The target is an RCK C-terminal domain-containing protein from unclassified Nitrospirota, and the sequence used may represent just one domain of it. Its binding site combines a largely nonpolar patch of strands and loops with a neighboring helical stretch.

Target sequence: MHEAELPGVGRKFWIHTDAGEKVTIIRHSAGKREVYRFQKGEEFPSSVIELSEEEAREAGAVLSGEFRLRTVERMDVIVKEMSLEWVKVETGSHADGRTIRDLAIRTKTGVSILAILREDLCIPGPESSEVLKGDDVLLVIGRPEHHKRFRKVLAGE

The starting binder is a helical miniprotein of 94 residues: MSEREELERAIRRFEREKKYLVRELEELGRIRLARFFDQLMDYLVRRLRNAKDPEDRDMLIEIIKILFFEFLDIIAELRRRRRRRRRRRRRRRR

Modelled complex:
């Protein structure tokens, strides 16, 4: 993609398509966009489309295939240094048959259990009295360095 | 705009995006995972609506965002696997 400043107007961007056409986009400082199509070998645009800032955002999301991703607001993505992990409780392991309280998960690890996937059942926000069972899949959130500690606690180490 | 109005706007956006991800998971054949995501999101949104402490609200919003990213990554991987299977089937038919 090529780009140039348009003093007093905004910024100009252009690409050449595989079919030999040119697409030029003017992003005005005031927020509107103009999209120009140049057919193969033509010096003048064959069409122009004017988009508001919101219309351009929506069209851009669809064109990129990430339309729904932008509504989650990625600007603050790197905030808490937390990650999710899926952790299976092994049948017969230390954690099998014990409560979240018995294992002292949060106190020993700093990791929180967001939900338990048990067979077809979701147990969101399990109480500390919830008994972990073999074949449970735990969805947990915590800092990356704490997840190793969490797995050790589940194993009784 | 008031804090209440901003919160309701965010919740409506989360509910809209949840419905989209649930539908995508269902279309990819992951009905159980779709149900799990739907139920967990409903729980987190309910907690977000009832949160009194601004710090709790901010934390819940971040957890919801992280959960969305996790499930978007899952969907992207499932789509890659489906594309590979379709290409293998086409090669066998030739």
């Amino acid at each position: 993609m090529h780009e140039a400043e348009l003093p007093g107007v905004g910024r100009k961007f252009w690409i050449h398509t595989d079919a030999g056409e040119k697409v030029t986009i003017i992003r005005h400082s005031a927020g509107k966009r103009e999209v120009y199509r140049f057919q193969k070998g033509e010096e003048f645009p064959s069409s122009v489309i004017e988009l508001s800032e919101e219309e351009a955002r929506e069209a851009g999301a669809v064109l990129s295939g990430e339309f729904r991703l932008r509504t989650v607001e990625r600007m603050d993505v790197i905030v808490k240094e937390m990650s999710l992990e899926w952790v299976k409780v092994e049948t017969g392991s230390h954690a099998d048959g014990r409560t979240i309280r018995d294992l002292a998960i949060r106190t020993k690890t700093g990791v929180s259990i967001l939900a338990i996937l048990r067979e077809d059942l979701c147990i969101p926000g399990p109480e500390s009295s919830e008994v972990l069972k073999g074949d449970d899949v735990l969805l947990v959130i915590g800092r990356p360095e704490h997840h190793k500690r969490f797995r050790k606690v589940l194993a009784g180490e | 705009m008031s804090e209440r109005e901003e919160l309701e706007r965010a919740i409506r956006r989360f509910e809209r995006e949840k419905k989209y991800l649930v539908r995508e998971l269902e279309e990819l054949g992951r009905i159980r995972l779709a149900r799990f995501f739907d139920q967990l999101m409903d729980y987190l949104v309910r907690r977000l609506r009832n949160a009194k402490d601004p710090e709790d609200r901010d934390m819940l919003i971040e957890i919801i965002k992280i959960l969305f990213f996790e499930f978007l990554d899952i969907i992207a991987e499932l789509r890659r696997r489906r594309r590979r299977r379709r290409r293998r089937r086409r090669r066998r038919r030739r």

All structures and binding outcomes described here are computed predictions, not measurements. Each mutant is compared with the template, meaning the best design so far.

At the start, F36 on binder helix 2 rests among target W86, A115, L117, C122 and L139, while binder R32 forms a salt bridge with target D120. Helix 3 runs across target V72, L84 and L114, and its E70 hydrogen-bonds to target W86.

The first mutant is E17P/L33E/I66A/L72H. In the template, E17 grazes target R68 and T71, L33 grazes W86, I66 packs against L84 and I141, and L72 meets L69. The result is a large predicted loss, with a shifted pose. P17 contacts target F67, A66 retains only L84, and E33 and H72 have no lasting partner. Lost nonpolar surface and a proline within a helix could both contribute, but their effects cannot be separated.

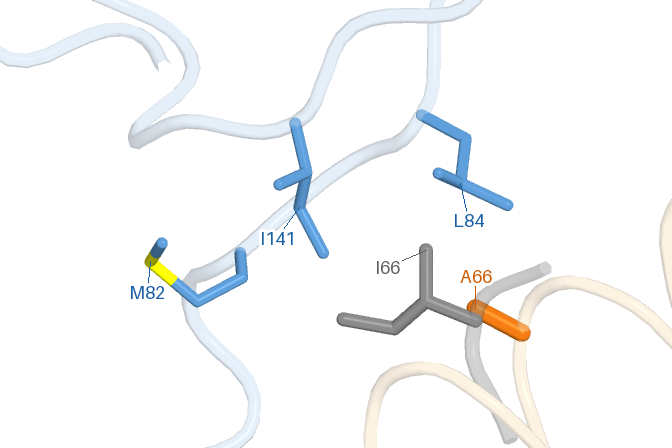
I66A with target M82, L84 and I141; close-ups show the old side chain in gray, the new one in orange and target residues in blue. Only one of the repeated predictions is pictured each time, with dashes for its possible hydrogen bonds; the discussion ignores those that don't recur across predictions.

L40F replaces a helix 2 leucine that lies against target A115. It is predicted to weaken binding severely, and the mutant cannot be placed on the target with confidence. A rigid aromatic ring is probably too bulky where the helix approaches the target's strand.

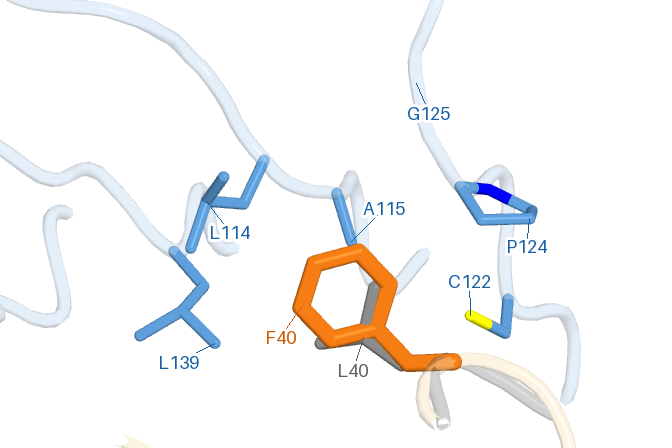
L40F laid onto the template's pose, with target L114, A115, C122, P124, G125 and L139.

On helix 1, R13L removes an arginine that touches target T71. Predicted affinity is essentially unchanged. The pose moves and L13 finds no regular partner, which suggests that the arginine's contact is dispensable.

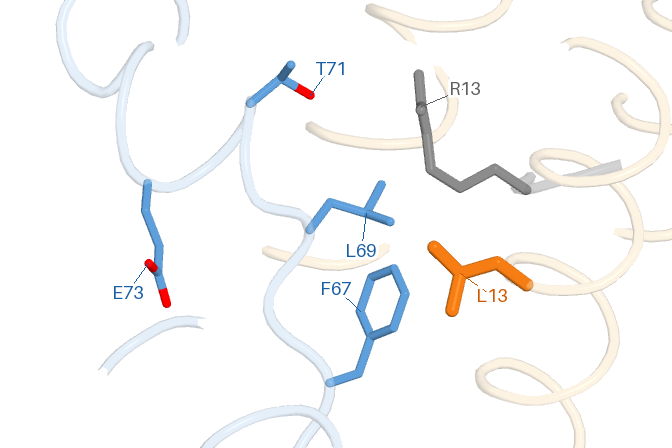
R13L with target F67, L69, T71 and E73.

K65I alters a helix 3 lysine that only brushes target V72. This mutant outperforms the template in silico. I65 packs against V72, and binder E62 gains a hydrogen bond to the backbone of target K80, while binder F68 replaces L72 against target L69. A branched hydrocarbon plausibly suits the valine better than a flexible, charged side chain does. K65I is carried forward.

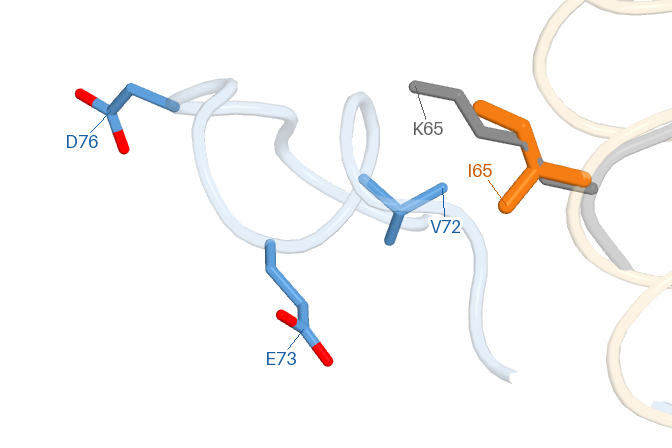
K65I with target V72, E73 and D76.

F71Y adds a hydroxyl to the helix 3 ring that rests on target W86. The substitution is predicted to destabilize the complex. Y71 hardly reaches the tryptophan, the pose shifts, and binder R13 leaves target T71. The polar group may be hard to accommodate without pulling the rings apart, and F71 is retained.

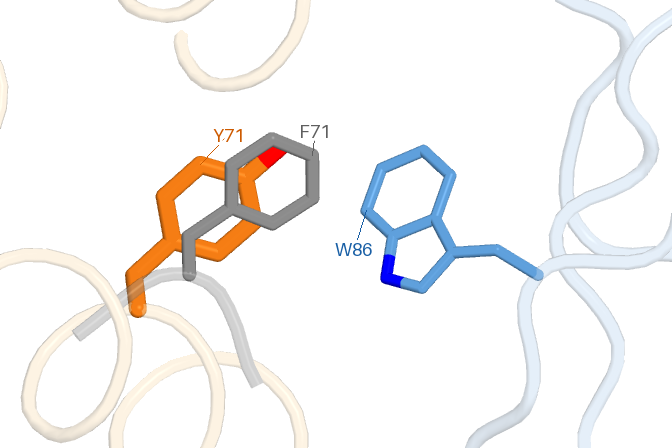
F71Y with target W86.

R9Q removes a charge from helix 1, at a position with no consistent target contact. The mutant performs on a par with the template in silico. Q9 is likewise unengaged, and binder R13 loses target T71, again suggesting that this contact matters little.

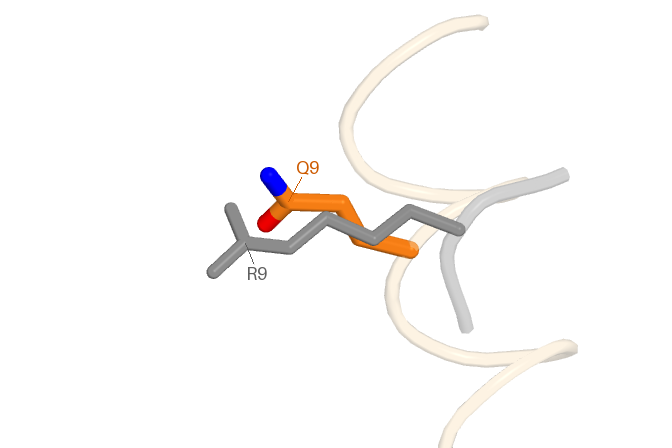
R9Q, with no target residue near enough to draw.

R91F changes an arginine in the binder's C-terminal tail, also without a steady partner. There is no appreciable predicted gain or loss. F91 stays free, although the pose shifts: binder E17 and Y20 leave target L69 and F67, respectively, and the hydrogen bond from binder E62 disappears. These contacts appear to be loosely held.

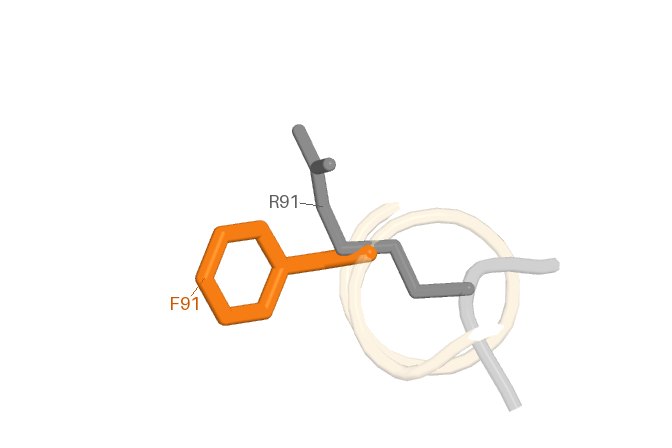
R91F with the old binder laid onto the new pose and no target residue nearby.

L72I exchanges isomers at a helix 3 position that now touches target F67. Predicted binding stays level. I72 keeps that contact, while binder Y20 loses F67 and binder E62 parts from target K80. Either aliphatic shape seems adequate here, and the template keeps its leucine.

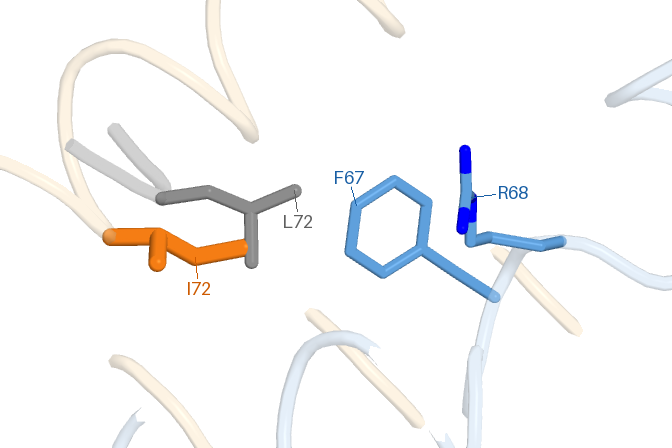
L72I with target F67 and R68.

Q39T shortens a helix 2 side chain that lies against target C122. The substitution is predicted to strengthen binding. T39 reaches both C122 and P124, binder L40 also gains P124, and binder F68 meets target F67. The compact threonine, with its methyl group, may let the helix settle more snugly against the cysteine and proline. Q39T joins K65I in the template.

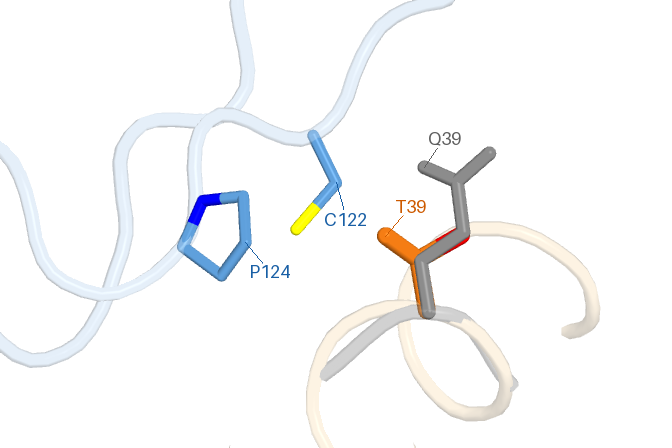
Q39T with target C122 and P124.

R13Y replaces an arginine that, in this template, sits near the like charge of target R74. Predicted affinity remains about the same. Y13 makes no persistent contact, and relieving the possible repulsion brings no evident benefit. As with leucine, the position appears tolerant.

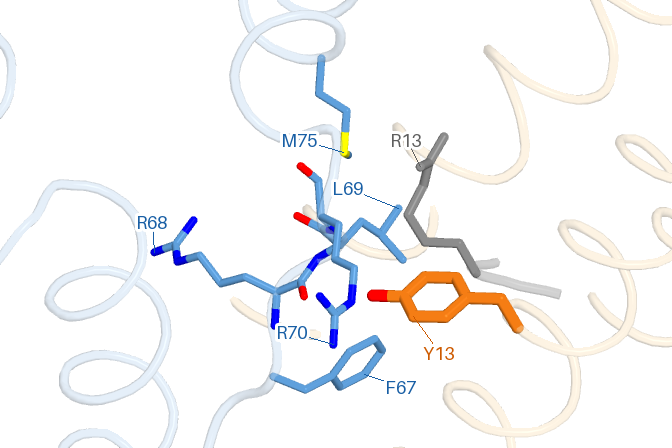
R13Y with target F67, R68, L69, R70 and M75.

I66L reshapes a helix 3 side chain currently packed against target M82 and L84. The mutant and template are comparable in silico. L66 keeps L84 and trades M82 for V79. Binder E70 gains packing against target W86, while binder I63 and F68 lose target I141 and F67, respectively. The nonpolar contacts seem to be redistributed with no net advantage, so I66 stays.

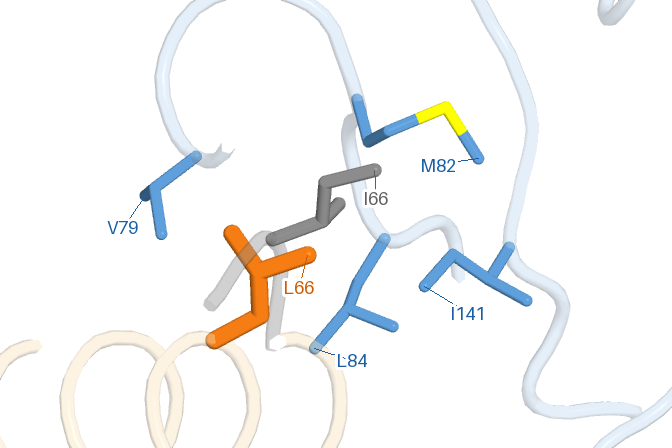
I66L with target V79, M82, L84 and I141.

F14W/E17K/L40V/I65V spans all three helices. Beforehand, E17 touches target F67 and L40 packs against A115 and P124, whereas F14 and, in this template, I65 lack steady partners. Predicted affinity is far lower, and the pose moves. W14 remains unengaged, K17 skims target T71, V65 meets M75, and V40 only grazes A115 and C122. Binder F68 also loses target F67. Valine may be too short to fill leucine's place at position 40, although the accompanying substitutions leave the cause uncertain.

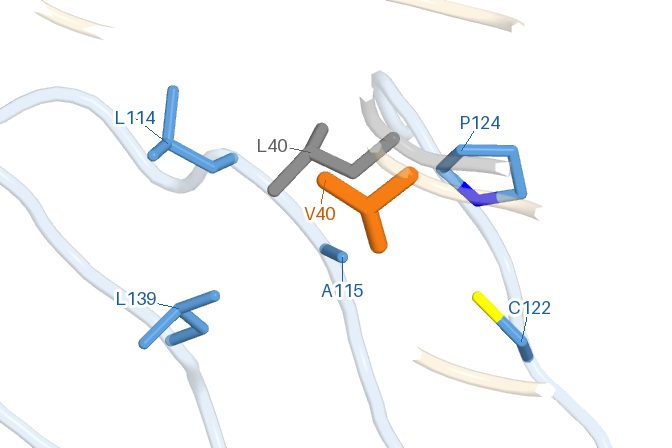
L40V with target L114, A115, C122, P124 and L139.

R9Q is next made in the template containing Q39T, where R9 still has no regular partner. The predicted effect is again negligible. Glutamine makes no lasting contact either, consistent with a position outside the interface.

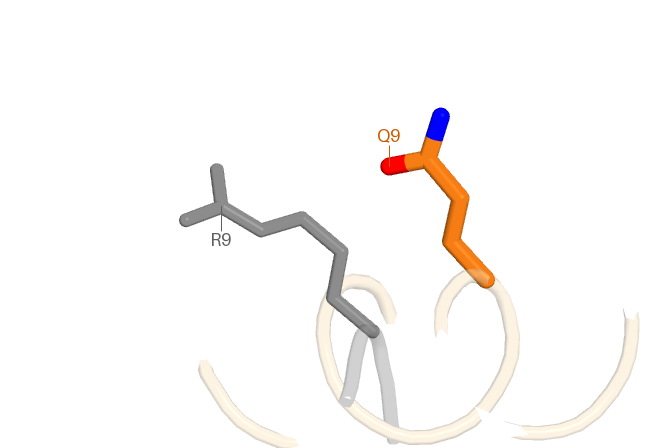
R9Q in the newer template, with no target residue within drawing range.

L40Y substitutes tyrosine for the leucine lying against target A115 and P124. The mutant underperforms by a wide margin in silico, and no reliable pose emerges. Since phenylalanine behaves the same way without a hydroxyl, the bulk of the ring is the likelier problem.

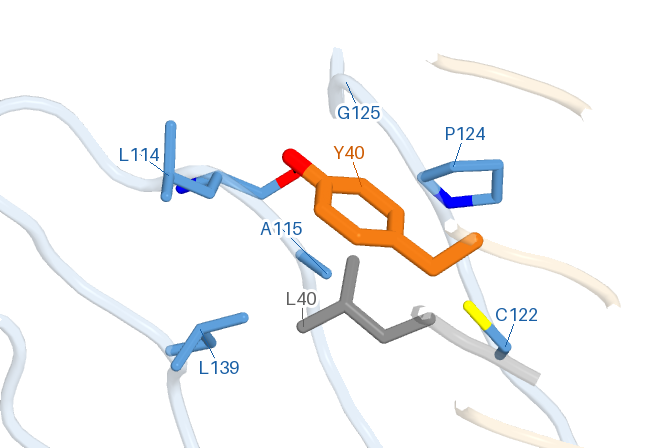
L40Y with target L114, A115, C122, P124, G125 and L139.

In E17Y/Y20M/L40F/F71A, the original E17 contacts target F67, L40 contacts A115 and P124, and F71 contacts W86, while Y20 has no steady partner. The combination is predicted to destabilize the complex greatly, leaving no trustworthy pose from which to read contacts. L40F alone produced a similar result in an earlier template and may be sufficient here. Removing the ring at position 71 could add to the loss, but that is not tested separately.

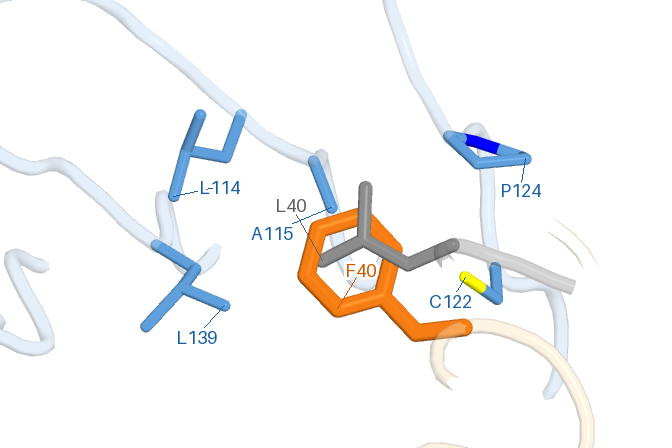
L40F from the combined mutant, with target L114, A115, C122, P124 and L139.

A10T/E62A/R91F/R92P changes helix 1, helix 3 and the tail. Of the original residues, only E62 touches the target, lightly, at I78 and M82. The set gives a predicted gain. A62 packs against target I78, and nearby binder D58 and M59 acquire contacts with target M75 and I78, respectively. T10 just reaches target T71, while F91 and P92 remain free. Removing a carboxylate may let helix 3 lie closer to the target's nonpolar helix face. R91F alone was neutral earlier, but no mutant isolates the other substitutions, so the credit belongs to the group. All four enter the template.

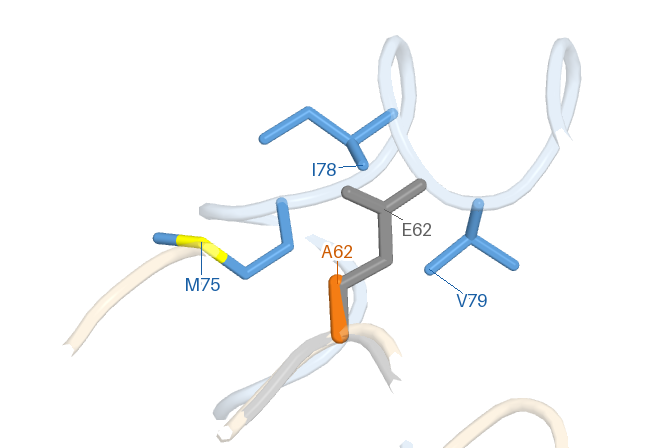
E62A with the old binder laid onto the new pose, alongside target M75, I78 and V79.

R89S removes an arginine near the end of helix 3 that has no stable target contact. Predicted binding is little affected, and the substitution is not kept. S89 is also unengaged, and binder E17 loses target F67, a remote change that the local contacts do not explain.

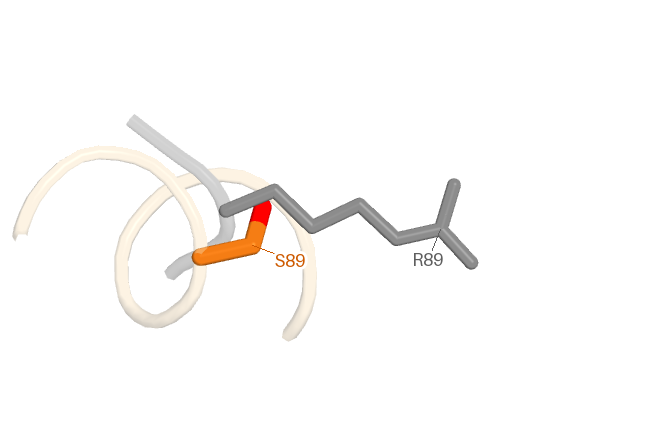
R89S, with no target residue close enough to show.

The best design overall is A10T/Q39T/E62A/K65I/R91F/R92P, which has a confidently modelled interface and far outperforms the starting binder in silico.

Final sequence: MSEREELERTIRRFEREKKYLVRELEELGRIRLARFFDTLMDYLVRRLRNAKDPEDRDMLIAIIIILFFEFLDIIAELRRRRRRRRRRRRFPRR

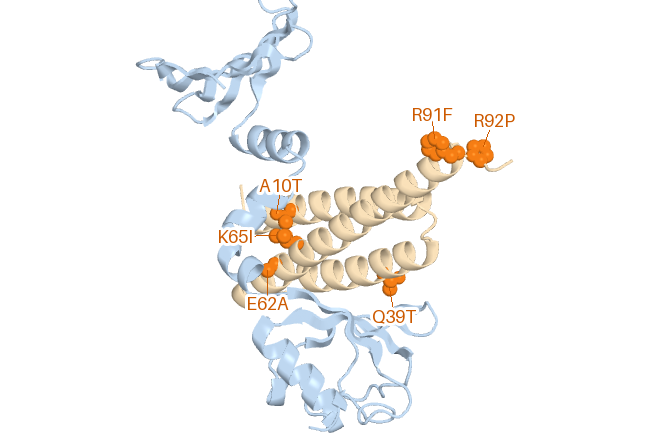
The final complex, with the target in pale blue, the binder in pale orange and side chains that differ from the start as orange spheres.

For this target, the predictions favor close nonpolar packing by helices 2 and 3. On binder helix 2, F36 occupies the patch around target W86, A115 and L117, Y43 covers target P124 and G125, and R32 pairs with target D120. These residues are never varied, so their importance is inferred from contacts alone. The evidence is more direct for a compact threonine at binder position 39, against target C122 and P124, and for leucine at position 40, against A115 and P124.

On helix 3, the models favor isoleucine over lysine at position 65, facing target V72, and accept isoleucine or leucine at 66, facing L84. Binder M59, I63 and F69 extend the nonpolar surface over target I78, L114 and V79, respectively, and a small residue at 62 may help. Target W86 is served by a hydrogen bond from binder E70 and a phenylalanine ring at 71. On helix 1, R16 adds a salt bridge to target E58, while positions 9 and 13 make little predicted difference, as do the single substitutions at 89 and 91.

The predictions argue most strongly against aromatic rings at binder position 40, and also against tyrosine at 71. Shrinking the side chains at 40, 66 or 71 looks unfavorable too, though that evidence comes only from combined mutants.